The target is ribonuclease VapC45: MSPPEQPRRFFVDRSLGRVAVPKLLREAGWDLITLAEHYGVPQDETIEDTRWIEDSAKLGWAVLMKDKRIRYRQAEIAAVIEHQARCFVITRGDLTSAAYAERFITNQQAVFAASNSPGPFIYAVHTDRLERLYPPHA

The starting minibinder is: QEDEDEEDEAEYRARRKREAKRIAAEIRELIERLEDRRARRRFERKLDIFERRINDPQAFYWLMELLVFLRRELREEAARQ

Co-folded model of the target and the binder:
Amino acid sequence: MSPPEQPRRFFVDRSLGRVAVPKLLREAGWDLITLAEHYGVPQDETIEDTRWIEDSAKLGWAVLMKDKRIRYRQAEIAAVIEHQARCFVITRGDLTSAAYAERFITNQQAVFAASNSPGPFIYAVHTDRLERLYPPHA
Amino acid sequence: QEDEDEEDEAEYRARRKREAKRIAAEIRELIERLEDRRARRRFERKLDIFERRINDPQAFYWLMELLVFLRRELREEAARQ
Repeated sequence: MSPPEQPRRFFVDRSLGRVAVPKLLREAGWDLITLAEHYGVPQDETIEDTRWIEDSAKLGWAVLMKDKRIRYRQAEIAAVIEHQARCFVITRGDLTSAAYAERFITNQQAVFAASNSPGPFIYAVHTDRLERLYPPHA
Repeated sequence: QEDEDEEDEAEYRARRKREAKRIAAEIRELIERLEDRRARRRFERKLDIFERRINDPQAFYWLMELLVFLRRELREEAARQ
């Protein structure tokens, strides 16, 4: 049908932590890199969200993050639009690392399917479904 | 409906509308910086369309997209000079 797919790689934002969530996702077979691995420590803590969003898009990596207030982040949303980033966002800030990872893993088929599409998009990752926050619904 | 972080829907819509109006005002200011008259009119038409629908919950995203494209147009115009 189509040419061989490129490896599906995810850029894991620092908001999901450096250790537990990345480890659980890798154990589930996800190909990922964290901000700490990409930028180094402690630079990962100070790089602006708009910059690493831009970098992820240029590298062809979809983004995993958590942000309770993503709906209000004007600069980050503009960066997603401008650079055609592909973002999957958990909109809860009060879960355990295992629960964050579980949300991504439970939704793995939907996340992987959506990540095959070009950006820009932002999906909220709920317990057992995705909700498209951007682009707006037709 | 599986949003675990419940928000007051009216408060969310009011905030989104205020943000959309602020973005529309910024777009209007930036359009005045375009030297290309055809580009200026194109952005003005889109802004007018979106402002007429400012109460639509999605207007924020339409206006954000317009702002991104307008900033790109301004950068390209500056690069040509």

All structures and binding effects described here are computed predictions, not measurements.

## Round 1

What does E2Q+F60W, in the binder's N-terminal loop and third helix, do to the starting design?

Result: Computed binding is about unchanged, and neither swap is kept. Gln2 removes a negative charge near target Asp128 but finds no lasting partner. Trp60 retains the phenylalanine's contact with target Ile77 and adds Gln74, while binder Met64 loses Ile77, so the changes may offset each other.

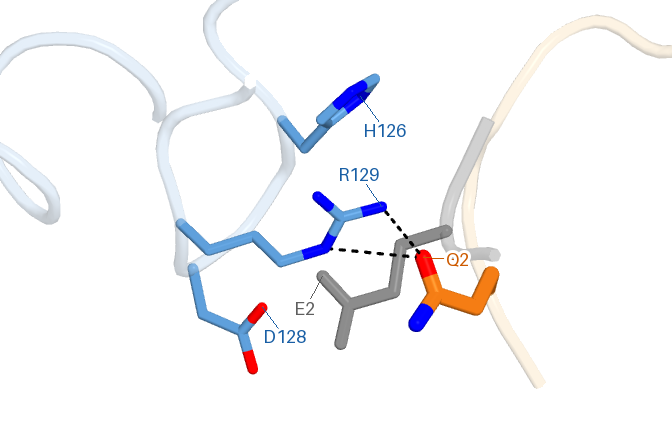
E2Q near target His126, Asp128 and Arg129, with the old side chain gray, the new one orange and target residues blue. These views use one predicted model apiece and draw its polar contacts as dashes; the description keeps to bonds found in a majority of the models.

## Round 2

How does E4D+R16F, in the N-terminal loop and first helix, fare?

Result: It brings a large predicted loss and is dropped. Binder Glu4 originally rests against target Arg92, and binder Arg16 hydrogen-bonds to the backbone of target Arg71. A phenylalanine side chain cannot make that bond, but the variant has no reliable modelled placement, and either swap could be responsible.

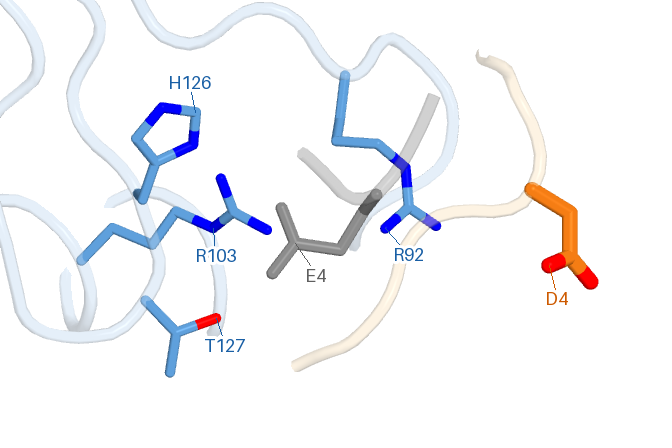
E4D overlaid on the earlier pose, with target Arg92, Arg103, His126 and Thr127.

## Round 3

What follows from F60A in the third helix?

Result: Computed binding goes down sharply, so Phe60 stays. The binder no longer settles convincingly on the target, probably because alanine is too small to replace the ring's hydrophobic contact with target Ile77.

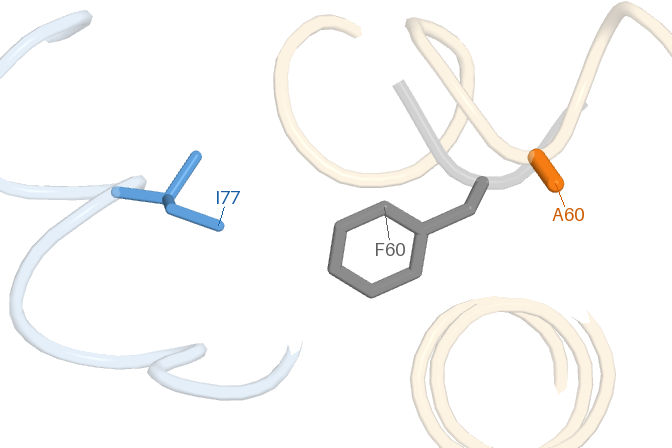
F60A overlaid on the earlier pose, with target Ile77.

## Round 4

What is the effect of Q58N, early in the third helix?

Result: The swap is predicted to be very harmful and is set aside. Binder Gln58 lies against target Pro136 and His137 and hydrogen-bonds to the latter's backbone. Asparagine offers the same amide with less reach, but the variant's position is too uncertain to show whether length is the cause.

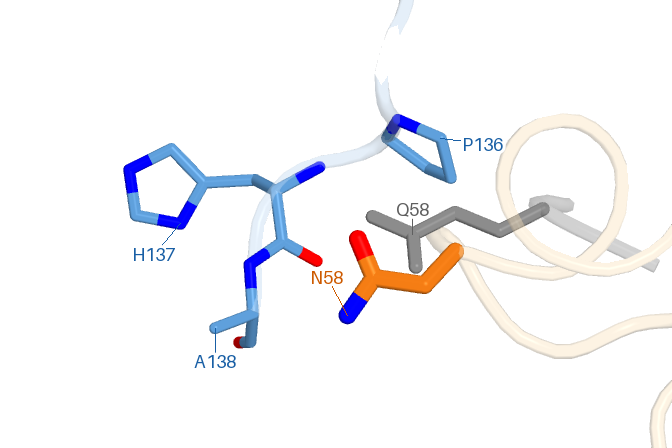
Q58N overlaid on the earlier pose, with target Pro136, His137 and Ala138.

## Round 5

How does the design respond to D5E+V68L, in the N-terminal loop and third helix?

Result: The pair is expected to hurt badly and is discarded. Binder Asp5 only grazes target Lys68, whereas binder Val68 nestles against target Ala78, Ile81 and Glu82. Leucine may crowd that patch, though no dependable complex emerges and the swaps are not separated.

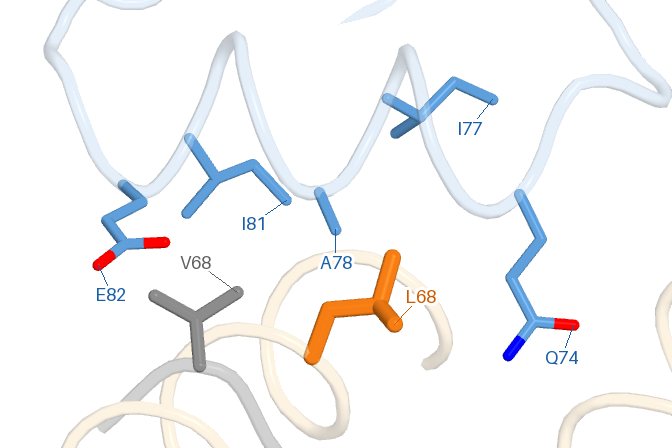
V68L overlaid on the earlier pose, with target residues including Ala78, Ile81 and Glu82.

## Round 6

What happens with Q1R+Y61R, at the N-terminus and in the third helix?

Result: A large predicted loss rules the pair out, and its binding arrangement is unresolved. Binder Gln1 merely brushes target Arg129, while binder Tyr61 meets target Ile77, Tyr134 and Pro136. A charge plausibly suits that largely nonpolar surface poorly, although Arg1 could also contribute.

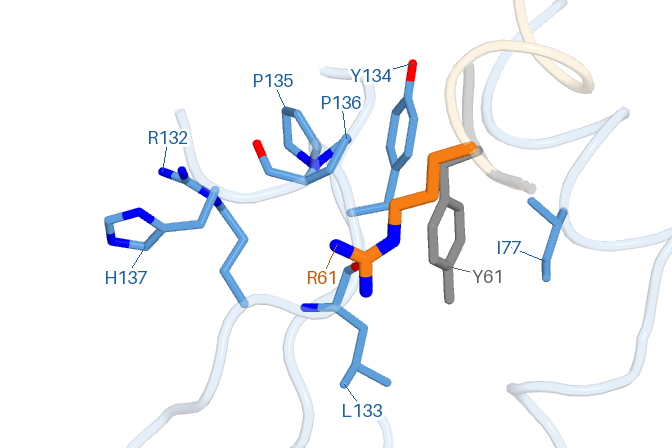
Y61R overlaid on the earlier pose, with target residues including Ile77, Tyr134 and Pro136.

## Round 7

Where does R15G+M64E, in the first and third helices, take the design?

Result: Computed binding falls steeply, and neither swap is retained. Binder Arg15 originally leans on target Tyr72, and binder Met64 covers target Gln74, Ile77 and Ala78. Glycine may loosen the helix, and glutamate may bury a charge, but there is no trustworthy placement to tell which matters.

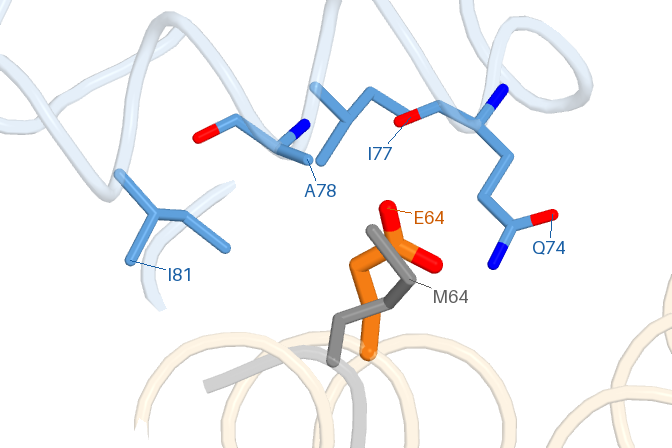
M64E with target Gln74, Ile77, Ala78 and Ile81.

## Round 8

What does E65F do in the third helix?

Result: It is predicted to be strongly harmful, so Glu65 remains. Phenylalanine cannot reproduce the glutamate's hydrogen bond to target Tyr134, which may be why the binder finds no well-defined position.

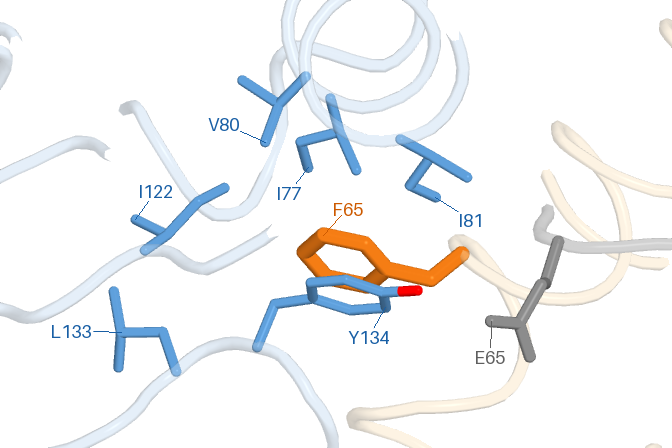
E65F overlaid on the earlier pose, with target residues including Ile81, Leu133 and Tyr134.

## Round 9

How does R15K, in the first helix, fare?

Result: A large predicted gain makes this the best design so far. Binder Lys15 still leans on target Tyr72, but unlike arginine it does not put a positive charge close to target Arg69. Binder Arg16 gains packing with target Arg71 and Tyr72, and binder Phe60 also reaches Tyr72. Less repulsion may let this region fit more snugly.

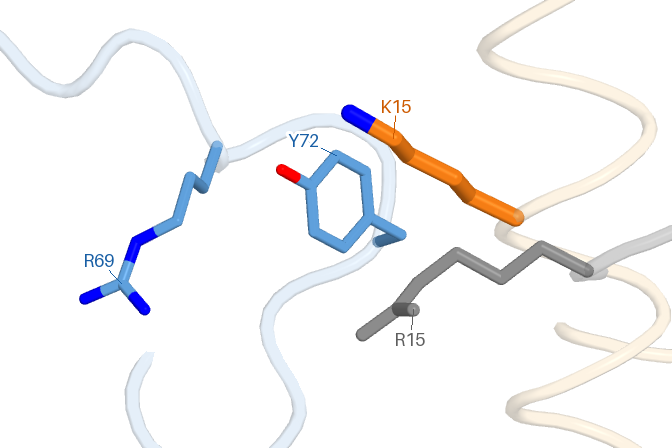
R15K with target Arg69 and Tyr72.

## Round 10

What comes of adding N55D+Q58N, in the third helix and the loop before it?

Result: Computed binding goes up, and both swaps join R15K. Binder Asn58 preserves the contact with target Pro136 and the bond to the His137 backbone, while loop residue 55 has no stable target contact before or after. Q58N alone is a large predicted loss in the starting design, so its effect apparently depends on Asp55, Lys15 or both. The contacts do not explain the gain.

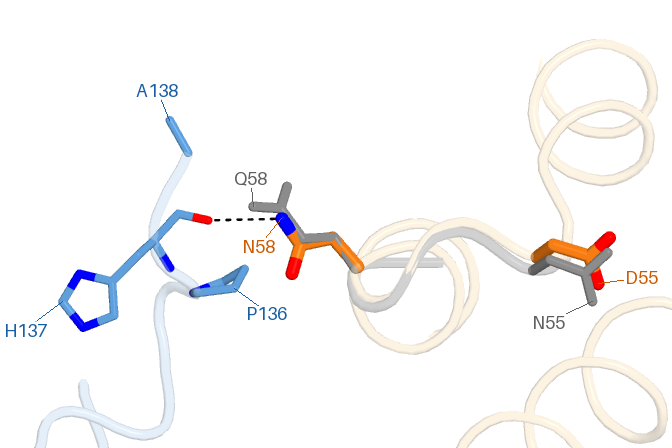
N55D+Q58N with target Pro136, His137 and Ala138.

## Round 11

What is the effect of Y61I in the third helix?

Result: It is expected to hurt greatly, and Tyr61 stays. The tyrosine sits against target Tyr134 and Pro136, whereas isoleucine touches Arg71, Ile77, Leu133 and Tyr134. Binder Asp5 and Phe60 gain contacts, but binder Lys15, Glu19 and Asn58 lose hydrogen bonds to target Tyr72, Gln74 and His137, respectively. The tyrosine may hold the binder where those bonds can form.

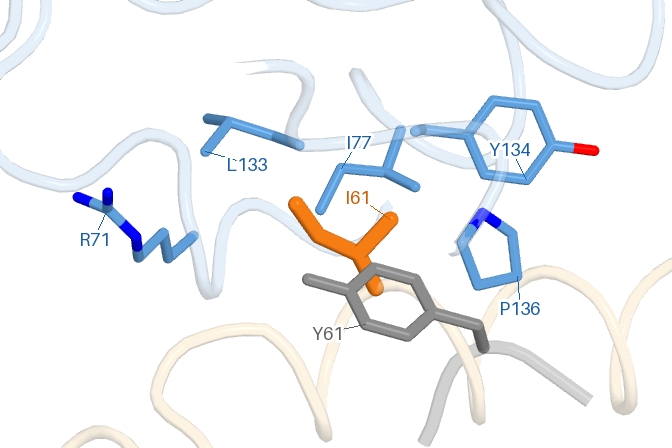
Y61I with target Arg71, Ile77, Leu133, Tyr134 and Pro136.

## Round 12

How does the design respond to F60L in the same helix?

Result: The predicted loss is large, and the swap is rejected. Binder Phe60 now spans target Tyr72 and Ile77, and with leucine the docking becomes uncertain. Together with the alanine and tryptophan variants, this suggests that a large aromatic ring matters beyond hydrophobicity alone.

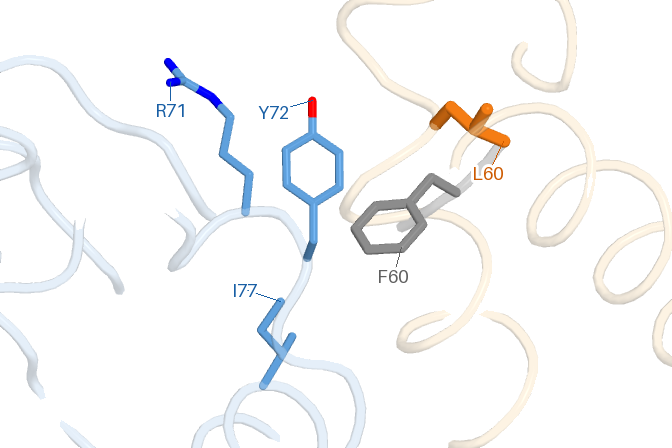
F60L with target Arg71, Tyr72 and Ile77.

## Round 13

What happens with R72D, farther along the third helix?

Result: Computed binding drops sharply, so binder Arg72 is retained. It donates a hydrogen bond to the backbone of target Glu82. Aspartate cannot do so and might repel that glutamate, though the variant gives no reliable complex to check.

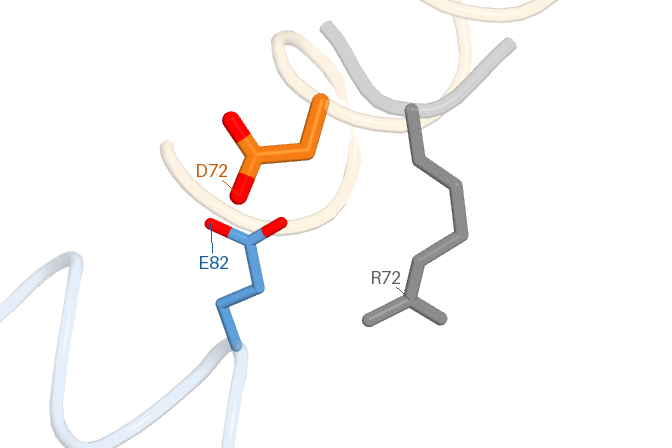
R72D overlaid on the earlier pose, with target Glu82.

## Round 14

What does R16Q do in the first helix?

Result: The swap is predicted to be helpful and enters the best design so far. Binder Gln16 gives up packing against target Arg71 and Tyr72 but keeps the bond to the Arg71 backbone. In the binder's loop, Asp3 and Asp5 gain salt bridges to target Arg92 and Lys68, respectively, and Glu6 settles against that same arginine. The benefit may therefore be indirect.

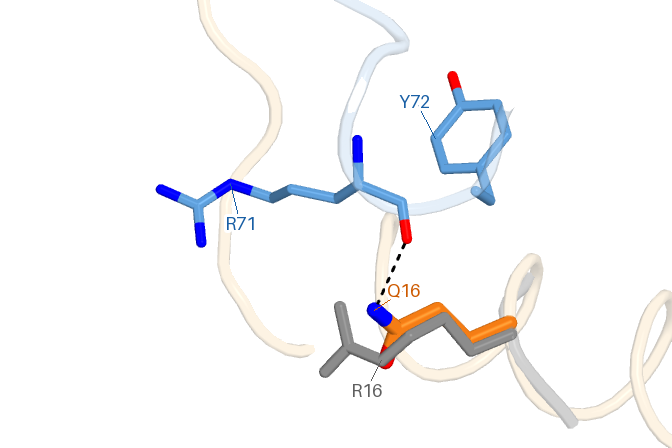
R16Q with target Arg71 and Tyr72.

## Round 15

What follows from D3R in the N-terminal loop?

Result: It is predicted to be harmless but no improvement, and is not adopted. Binder Arg3 has no persistent partner, losing both the aspartate's salt bridge to target Arg92 and its proximity to negatively charged Asp94. Lost attraction and relieved repulsion may cancel.

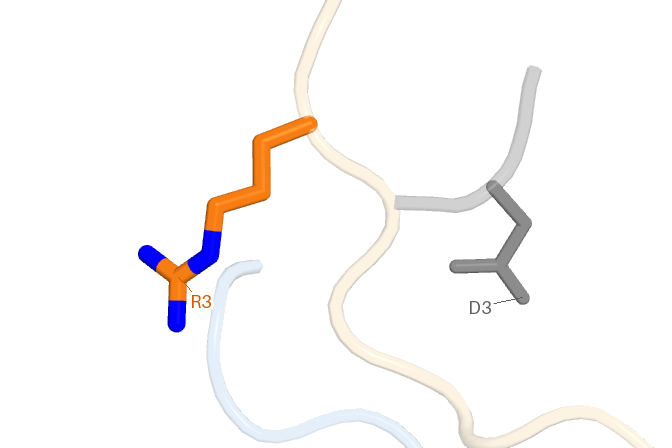
D3R with the old binder overlaid on the new pose and no target residue near enough to draw.

## Round 16

How does E65R, in the third helix, fare?

Result: Computed binding goes down, and Glu65 stays. Arginine reaches target Ile81 but gives up the hydrogen bond and packing with Tyr134. As with E65F, losing a hydrogen-bond acceptor is a plausible cause.

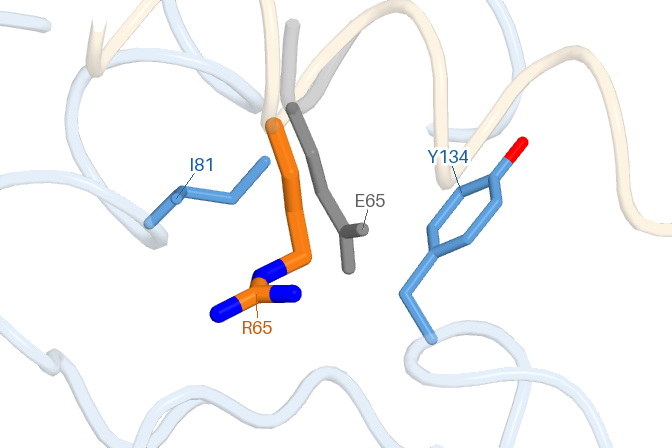
E65R with target Ile81 and Tyr134.

## Round 17

What is the effect of I23K in the first helix?

Result: It gives a large predicted loss and is left out. Lysine hydrogen-bonds to target Gln74 where isoleucine simply rests against it. Binder Phe60 trades target Tyr72 for Gln74, binder Lys15 loses its bond to Tyr72, and binder Asp3 loses its salt bridge to target Arg92. The new bond seems not to repay that disruption.

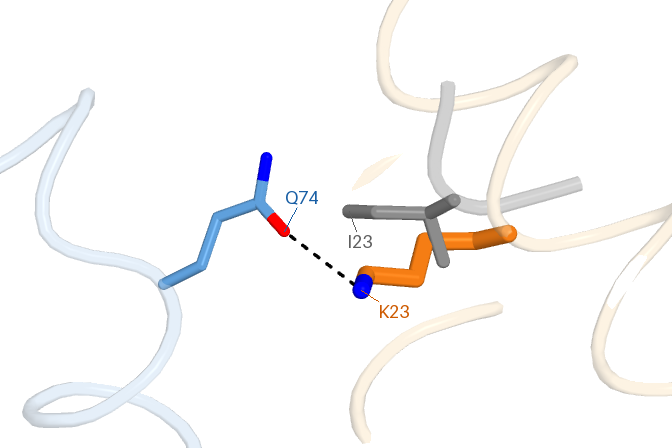
I23K with target Gln74.

## The overall best design

The best design comes from round 14 and carries R15K+R16Q+N55D+Q58N, with a large predicted gain over the start and a confidently modelled interface.

Its sequence is: QEDEDEEDEAEYRAKQKREAKRIAAEIRELIERLEDRRARRRFERKLDIFERRIDDPNAFYWLMELLVFLRRELREEAARQ

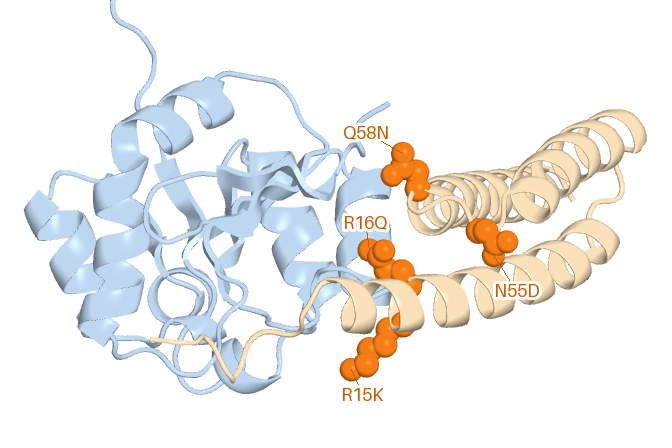
The final complex, with the target pale blue, the binder pale orange and the side chains changed by R15K+R16Q+N55D+Q58N as orange spheres.

## What this target wants

The predictions favor a hydrophobic face on the binder's third helix: an aromatic ring at 60 against target Tyr72 and Ile77, tyrosine at 61 against target Tyr134 and Pro136, and methionine at 64 and valine at 68 along the target helix around Ala78. Polar contacts border this face, with an amide at 58 for the target's His137 backbone, glutamate at 65 for its Tyr134, and arginines at 72 and 75 for its Glu82.

On the first helix, they favor lysine at 15 beside target Tyr72, glutamine at 16 for the target's Arg71 backbone, and nonpolar isoleucine at 23. The binder's acidic N-terminal loop meets target Lys68 and Arg92, although position 3 tolerates charge reversal.

They disfavor replacing the rings at 60 and 61, putting charge into the hydrophobic face or position 23, and reversing the charges at 65 or 72. Binder Asn58 is favored only in the company of Asp55 and Lys15, so those three are best carried together.